# Substitutions in a nanobody designed against a helix-turn-helix regulator

The target is a helix-turn-helix transcriptional regulator from Spirochaetales, possibly a single domain of the full protein.

Target sequence: METKMIGEAIRQLRLAQNMTQQDLMDRAHLTRSQIHYIEKNKRTPRKQTLENISAAFGMSLFELLSYVFQ

Starting nanobody (VHH) sequence: QVQLVESGGGLVQAGGSLRLSCAASGRTDSINIMGWFRQAPGKEREFVAAIVLLYDVTYYADSVKGRFTISRDNAKNTVYLQMNSLKPEDTAVYYCAALLDYTPLYRAEPYDYWGQGTQVTVSS

Computed backbone of the complex, before any changes:
């Protein structure tokens, strides 16, 4: 059974942009706990949280989710 | 356990419109993605549209972009497919489907629940 892939997509995009977790926390206004659980697929982010993350990557929410579904 | 029931199919002339409905019941809180697929005689079931419920993000097959709109009614656990500018090549049985995971939504295989289908026939 596949786990949810949103968190792994976020981690991959963060690494591709040469960002640390601290960089993403700062840009998306997240706590270390939020980043830890989100990237490990332990927590499905709320809509506003995912919008903040996509903005930190310079992407729309549509674009971020398109990356998840490719 | 999720049950999906489609309605709204029928016969319509080319250029016309139809609105399909998909009512979900049972454990609907477990559904993450609702999709529409269609199957014409002798063809494979093909993706039409999907909505990612938590995020209200929609996806469409290229063949229906600009003509079809997927939407939902939160209060009724119902998803709609508004089909405008219908063409004879849109003739098919239309199926509603539900996906419990955030996995690729363009292929039929991962979808966990399916309705029985509703026939749409577009005459020239």
């Amino acid at each position: 059974m596949e786990t949810k892939m949103i968190g792994e997509a976020i981690r991959q995009l963060r690494l591709a942009q040469n960002m640390t977790q601290q960089d993403l926390m700062d840009r998306a206004h997240l706590t270390r706990s939020q980043i830890h659980y989100i990237e490990k697929n332990k927590r499905t982010p709320r809509k506003q949280t995912l919008e903040n993350i996509s903005a930190a990557f310079g992407m729309s929410l549509f674009e971020l989710l398109s990356y998840v579904f490719q | 356990q999720v049950q999906l029931v489609e309605s709204g199919g029928g016969l319509v002339q080319a250029g016309g419109s139809l609105r399909l409905s998909c009512a979900a019941s049972g454990r609907t809180d477990s559904i993450n993605i609702m999709g529409w697929f269609r199957q014409a005689p002798g063809k494979e079931r093909e993706f039409v549209a999907a909505i990612v419920l938590l995020y209200d993000v929609t996806y469409y097959a290229d063949s229906v972009k600009g003509r079809f709109t997927i939407s939902r009614d939160n209060a009724k656990n119902t998803v709609y497919l508004q089909m405008n500018s219908l063409k004879p090549e849109d003739t098919a049985v239309y199926y509603c489907a539900a996906l419990l995971d955030y996995t690729p939504l363009y292929r039929a295989e991962p979808y966990d629940y399916w309705g029985q289908g509703t026939q749409v026939t577009v005459s020239s």

The site is a largely hydrophobic helical surface formed by target Ile6, Lys47, Leu50, Leu61, Phe62, Leu65, Ser66 and Phe69, bordered by the Thr44 to Arg46 loop. The starting binder meets it with Ile33 in CDR1, Val52, Tyr55, Val57 and Tyr59 in CDR2, and Tyr102 and Leu105 in CDR3. Numbering is sequential along each chain and follows no antibody scheme.

All structures and effects on binding are computed, not measured, and are at best reasonable guesses. Each step makes substitutions in the best binder so far, called the template, and is compared with it.

## Step 1: Asp56Trp, Asp101Arg and Tyr102Leu

After Asp56Trp, Asp101Arg and Tyr102Leu, the binder is predicted to bind much more loosely. In the template, Tyr102 in CDR3 rests against target Ile6 and Phe69, Asp56 in CDR2 grazes target Lys47, and Asp101 has no stable partner. The variant cannot be placed reliably. Losing an aromatic ring and two negative charges could each matter, but their effects are inseparable here.

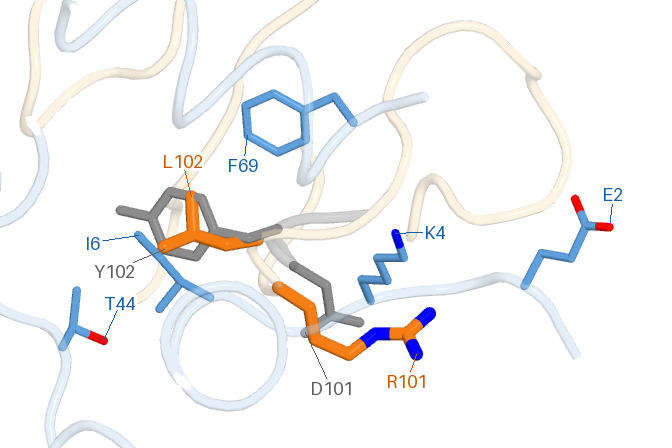
Tyr102Leu and Asp101Arg with target Glu2, Ile6 and Phe69; old side chains are gray, new ones orange and target residues blue. Here and below, any dashes link polar atoms that lie close in one sampled model; only those that persist from model to model count as bonds in the text.

## Step 2: Leu105Lys

Assuming the binder acquires Leu105Lys, the complex is expected to be far less stable. Leu105 in CDR3 lies against target Phe69, and with lysine no dependable binding mode emerges. A charged side chain is probably a poor replacement for a nonpolar one beside this ring.

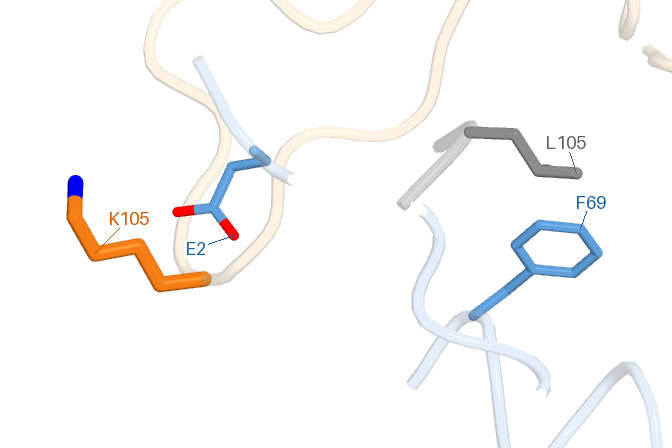
Leu105Lys, overlaid on the template's pose, with target Glu2 and Phe69.

## Step 3: Leu54Phe and Asp56Glu

Leu54Phe with Asp56Glu greatly weakens predicted binding. Both CDR2 positions are peripheral: Leu54 brushes target Thr44, Pro45 and Lys47, and Asp56 brushes target Lys47. Such light contacts do not explain why the variant lacks a credible pose, although both larger side chains flank binder Tyr55 and might disturb its seating.

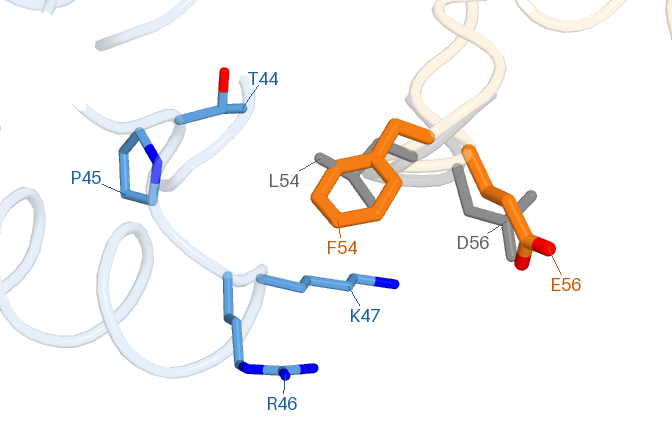
Leu54Phe and Asp56Glu with target Thr44, Pro45, Arg46 and Lys47.

## Step 4: Tyr55Phe and Thr103Ser

When Tyr55Phe and Thr103Ser are modeled, the complex is strongly destabilized. Tyr55 sits among target Ile6, Lys47, Leu50 and Leu65 and hydrogen-bonds to the backbone of target Pro45, whereas Thr103 in CDR3 only skims target Glu2 and Phe69. The variant's placement is uncertain. Removal of the tyrosine hydroxyl is a plausible cause, though it is not tested alone.

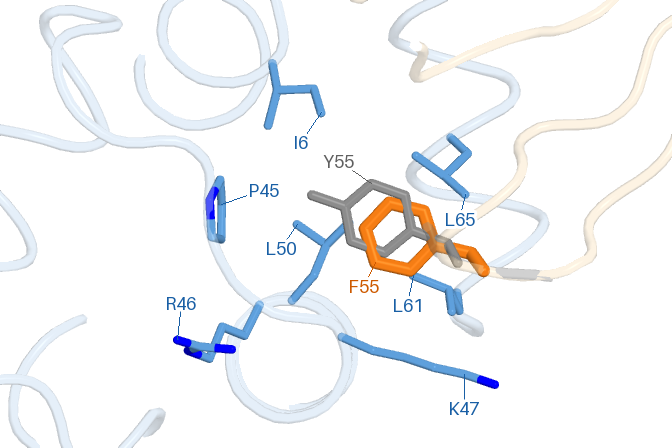
Tyr55Phe with target Ile6, Pro45, Lys47, Leu50 and Leu65.

## Step 5: Tyr55Trp and Pro104Ser

After Tyr55Trp and Pro104Ser, the binder is expected to bind far more loosely, and no reliable pose is found. Pro104 in CDR3 has only marginal contact with target Phe69 and Gln70. At position 55, tryptophan is bulkier than tyrosine and carries its hydrogen-bond donor elsewhere, so it may be unable both to fit the hydrophobic surface and to reach target Pro45.

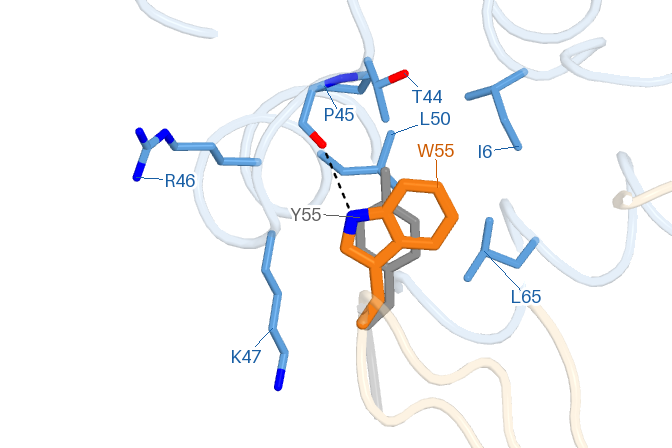
Tyr55Trp with target Ile6, Pro45, Lys47, Leu50 and Leu65.

## Step 6: Tyr59Arg and Tyr102Phe

With Tyr59Arg and Tyr102Phe, the complex is expected to be much less stable. Tyr59 in CDR2 covers target Phe62, Leu65, Ser66 and Phe69, with hydrogen bonds to the backbone of Phe62 and Ser66. The variant has no well-defined pose. Arginine brings charge to this mostly nonpolar patch and seems the harsher change, but loss of the Tyr102 hydroxyl may contribute.

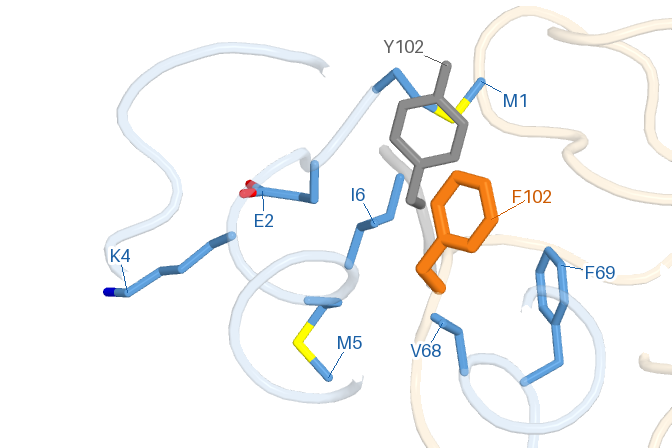
Tyr102Phe with target Glu2, Ile6, Val68 and Phe69.

## Step 7: Ile33Met

Ile33Met sharply weakens predicted binding. Ile33 in CDR1 presses against target Phe69, and the methionine variant cannot be positioned with confidence. Both side chains are hydrophobic, which suggests that the compact, branched shape of isoleucine matters here.

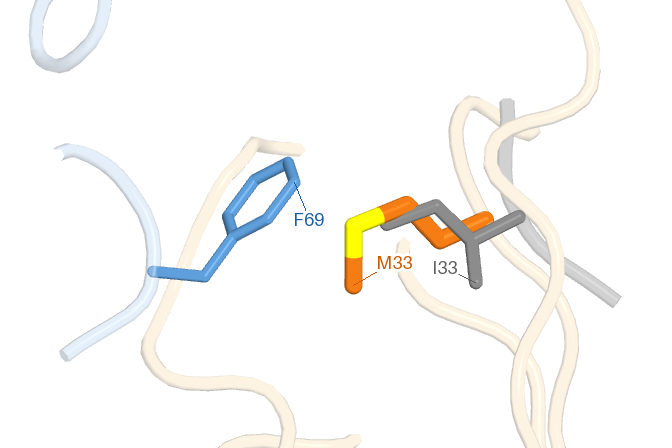
Ile33Met with target Phe69.

## Step 8: Asn32Asp, Thr58Ile and Tyr59Phe

When Asn32Asp, Thr58Ile and Tyr59Phe are modeled, the complex is stabilized, and this variant replaces the starting design as the template. Phe59 keeps the ring contacts with target Phe62, Leu65, Ser66 and Phe69 while giving up the backbone hydrogen bonds, which therefore appear dispensable. Position 58 still only grazes target Phe62, and position 32 in CDR1 still has no lasting contact. A more hydrophobic CDR2 may suit this patch, but no single substitution can be credited.

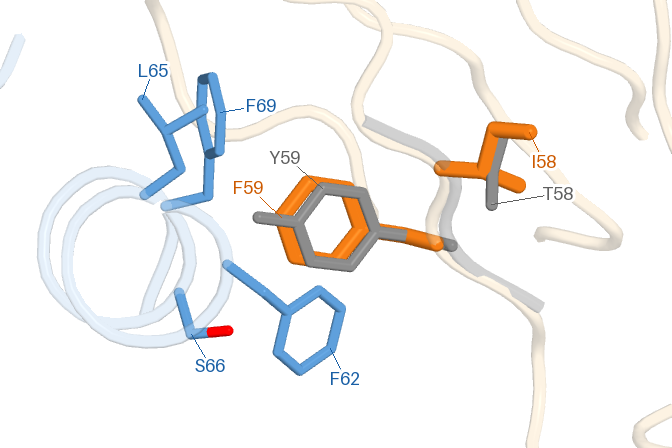
Tyr59Phe and Thr58Ile with target Phe62, Leu65, Ser66 and Phe69.

## Step 9: Pro104Ser

After Pro104Ser, the binder is predicted to bind more tightly, and the substitution is carried forward. Serine, like proline, makes only glancing contact with target Phe69, so the contacts do not account for the gain. The result does point to Tyr55Trp as the likelier source of the loss in step 5, albeit on a different template.

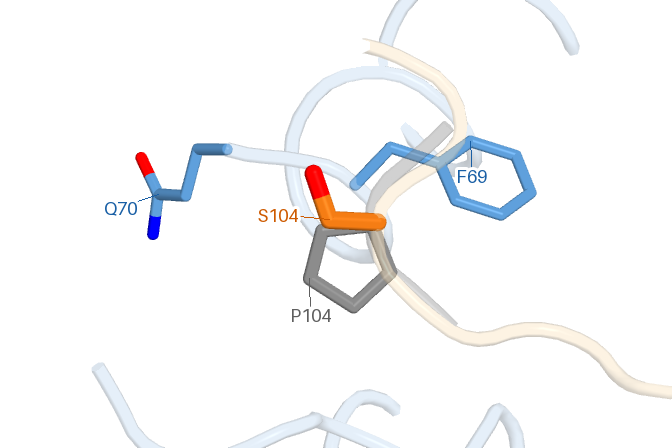
Pro104Ser with target Phe69 and Gln70.

## Step 10: Leu54Ile

Assuming the binder acquires Leu54Ile, the complex is predicted to be less stable. Both isomers lightly touch target Thr44, Pro45 and Lys47, leaving no evident explanation at the interface. Branching nearer the backbone might alter the CDR2 turn. The template keeps Leu54.

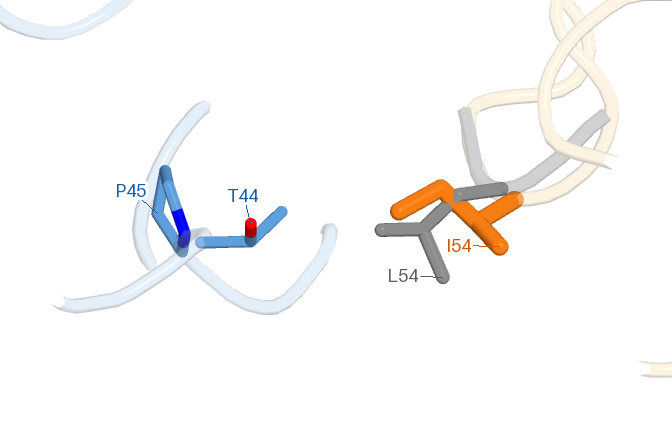
Leu54Ile with target Thr44 and Pro45.

## Step 11: Tyr102Arg, Ser104Gly and Tyr106Phe

Together, Tyr102Arg, Ser104Gly and Tyr106Phe weaken predicted binding considerably. In this template Tyr102 lies against target Ile6, Thr44 and Phe69, whereas arginine retains only a faint contact with Thr44. Gly104 loses serine's light touch on target Phe69, while Phe106 stays against that ring as Tyr106 does. The lost packing at position 102 is the most visible change, although glycine may also loosen CDR3.

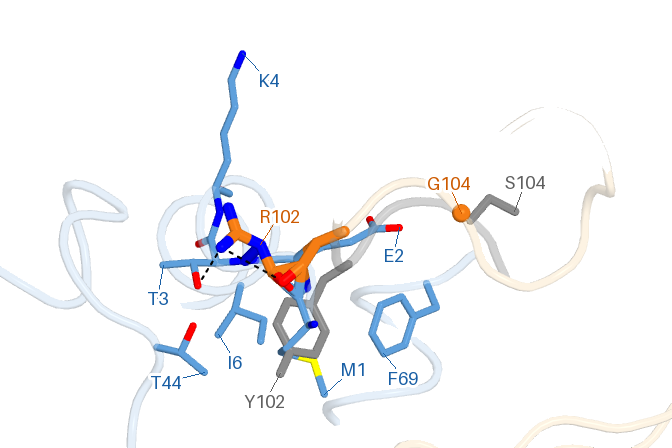
Tyr102Arg and Ser104Gly with target Ile6, Thr44 and Phe69.

## Step 12: Phe59Ser

When Phe59Ser is modeled, the complex is severely destabilized and has no trustworthy pose. Serine is too small to span target Phe62, Leu65, Ser66 and Phe69. As the only change, it supports the inference that the ring at position 59 carries an important part of the interface.

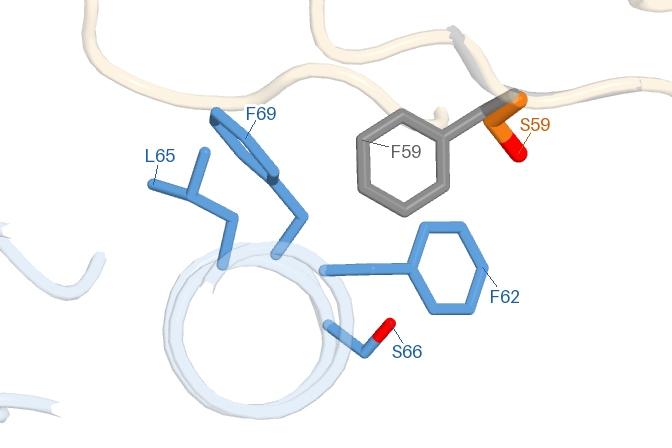
Phe59Ser, overlaid on the template's pose, with target Phe62, Leu65, Ser66 and Phe69.

## Step 13: Asp56Ser and Val57Ser

After Asp56Ser and Val57Ser, the binder is expected to bind much more loosely. Val57 in CDR2 nestles against target Leu61, Phe62 and Leu65, but serine only skims the two leucines. Position 56 stays in light contact with target Lys47, now without a negative charge. Binder Tyr55 gains a backbone hydrogen bond with Lys47, which apparently cannot offset the lost packing and charge.

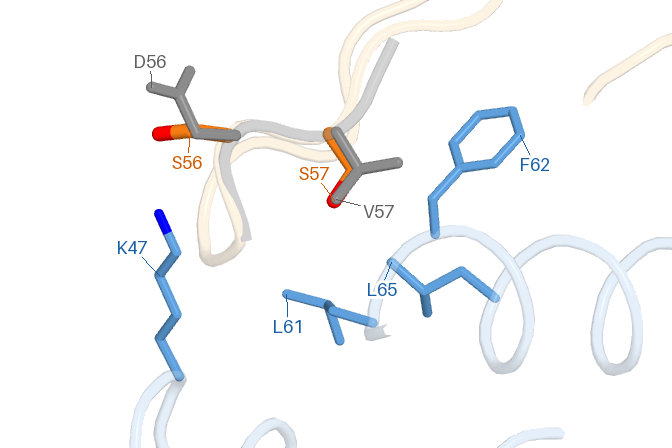
Val57Ser and Asp56Ser with target Lys47, Leu61, Phe62 and Leu65.

## Step 14: Phe59Tyr and Leu105Glu

With Phe59Tyr and Leu105Glu, the complex is predicted to be far less stable, and its arrangement is uncertain. Both template residues contact target Phe69. Tyrosine at position 59 is compatible with the starting pose, so suspicion falls mainly on glutamate. Taken with step 2, this suggests that position 105 tolerates neither charge.

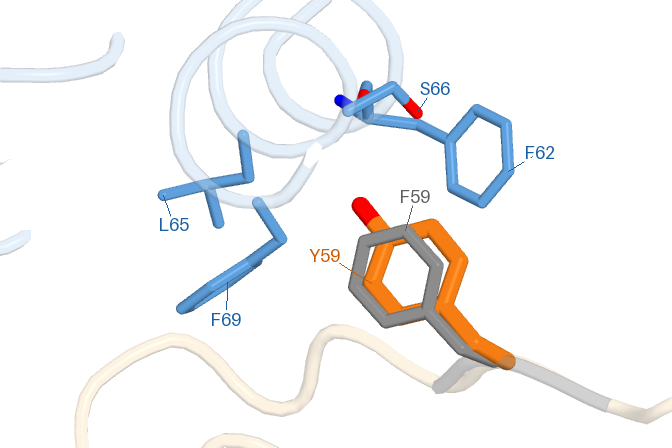
Phe59Tyr, overlaid on the template's pose, with target Phe62, Leu65, Ser66 and Phe69.

## Step 15: Leu54Ile, Tyr55Phe and Tyr106Ala

Combining Leu54Ile, Tyr55Phe and Tyr106Ala greatly weakens predicted binding. The binder shifts on the target. Phe55 still meets target Lys47, Leu50 and Leu65 and adds Leu61, but loses Ile6 and the hydrogen bond to Pro45. Ile54 now brushes target Arg46 and Lys47.

Binder Tyr102 takes over the bond to target Pro45, and Thr103 settles against target Ile6. Meanwhile Ala106 scarcely reaches target Phe69, and binder Ile33 and Val52 lose their packing against it. The Tyr55 hydroxyl and Tyr106 ring may both help hold the original pose, and Leu54Ile is already unfavorable alone.

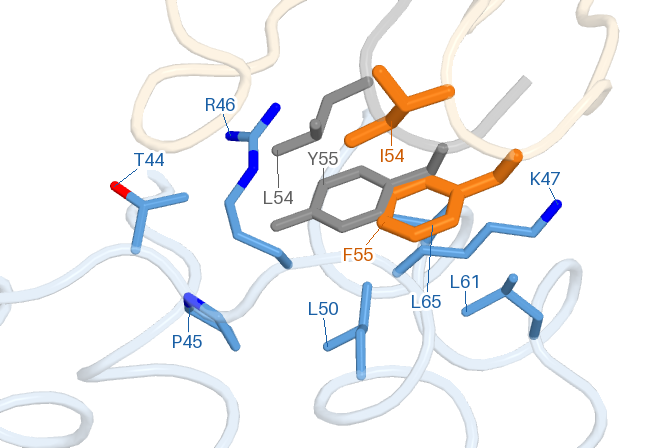
Tyr55Phe and Leu54Ile with target Pro45, Arg46, Lys47, Leu50, Leu61 and Leu65.

## Step 16: Ser104Pro and Leu105Pro

When Ser104Pro and Leu105Pro are modeled, the complex is stabilized, and the variant becomes the template. The restored Pro104 now sits firmly against target Phe69, and Pro105 maintains leucine's contact with that ring. In CDR2, Asp56 forms a salt bridge with target Lys47.

Consecutive prolines may stiffen CDR3 while presenting nonpolar rings to the phenylalanine. Since serine is preferred at position 104 when leucine follows it, the value of Pro104 seems to depend on its neighbor.

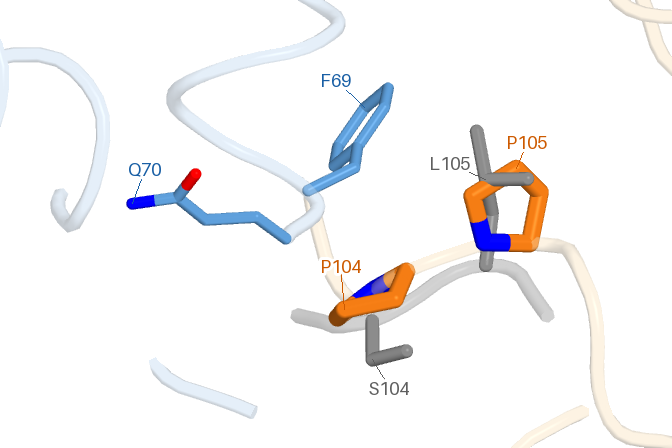
Ser104Pro and Leu105Pro with target Phe69 and Gln70.

## Step 17: Tyr55His, Asp101Gly and Pro104Lys

After Tyr55His, Asp101Gly and Pro104Lys, the binder is predicted to bind far more loosely, with no convincing pose. Histidine is shorter and more polar than Tyr55 and may not reach the backbone of target Pro45. Lysine replaces a proline lying against target Phe69, and glycine adds flexibility at a position without stable target contact. Any of these could contribute.

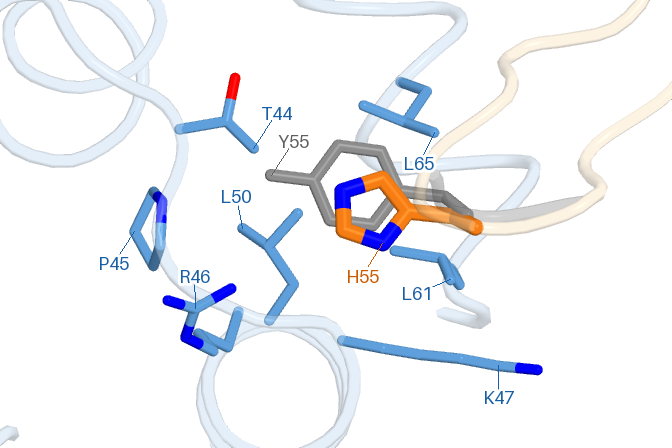
Tyr55His with target Pro45, Lys47, Leu50 and Leu65.

## Step 18: Phe59Gln

Assuming the binder acquires Phe59Gln, the complex is expected to be much less stable. The variant cannot be placed reliably. Glutamine is longer than serine but presumably offers no substitute for a flat, nonpolar face over target Phe62, Leu65, Ser66 and Phe69.

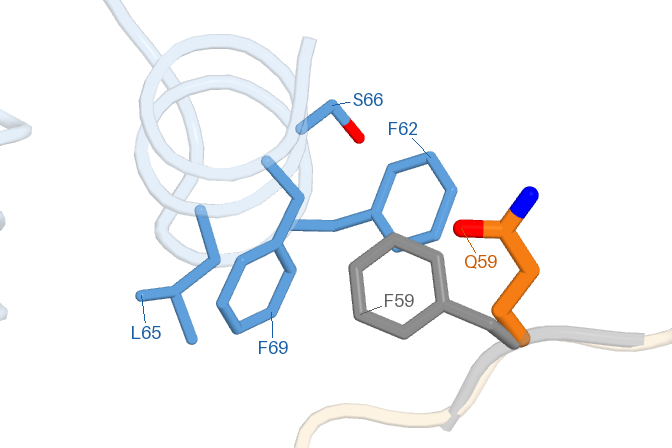
Phe59Gln, overlaid on the template's pose, with target Phe62, Leu65, Ser66 and Phe69.

## The resulting design

The best design is the template from step 16, which differs from the start by Asn32Asp, Thr58Ile, Tyr59Phe and Leu105Pro. It is predicted to bind far better than the starting nanobody, with a confidently modeled interface.

Final sequence: QVQLVESGGGLVQAGGSLRLSCAASGRTDSIDIMGWFRQAPGKEREFVAAIVLLYDVIFYADSVKGRFTISRDNAKNTVYLQMNSLKPEDTAVYYCAALLDYTPPYRAEPYDYWGQGTQVTVSS

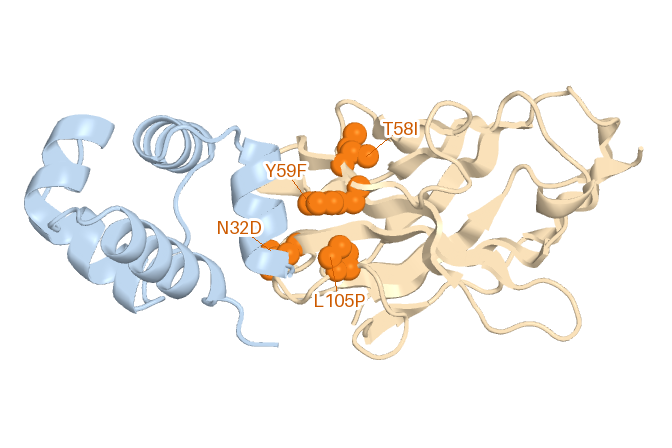
The whole final complex, with the target pale blue, the binder pale orange and side chains that differ from the start as orange spheres.

## What the target wants from a binder

The predictions favor a CDR2 that covers the hydrophobic helices with closely fitting side chains. Binder position 55 appears to need tyrosine, whose ring lies among target Ile6, Lys47, Leu50 and Leu65 while its hydroxyl can reach the Pro45 backbone. Variants with phenylalanine, tryptophan or histidine there all fare poorly, although each carries other changes. Position 59 favors an aromatic ring over target Phe62, Leu65, Ser66 and Phe69, with no need for a hydroxyl. Between them, nonpolar Val57 suits target Leu61, Phe62 and Leu65, and Asp56 pairs with target Lys47. Leucine is preferred to isoleucine at position 54.

The predictions also favor surrounding target Phe69 with nonpolar and aromatic groups from all three CDRs: Ile33, Val52, Phe59, Tyr102, the Pro104 and Pro105 pair, and Tyr106. They argue against charge at position 105, polar nonaromatic residues at 59 and methionine at 33, and more tentatively against serine at 57 or giving up the rings at 102 and 106. Even conservative substitutions can be costly in these models, so shape appears to matter along with hydrophobicity.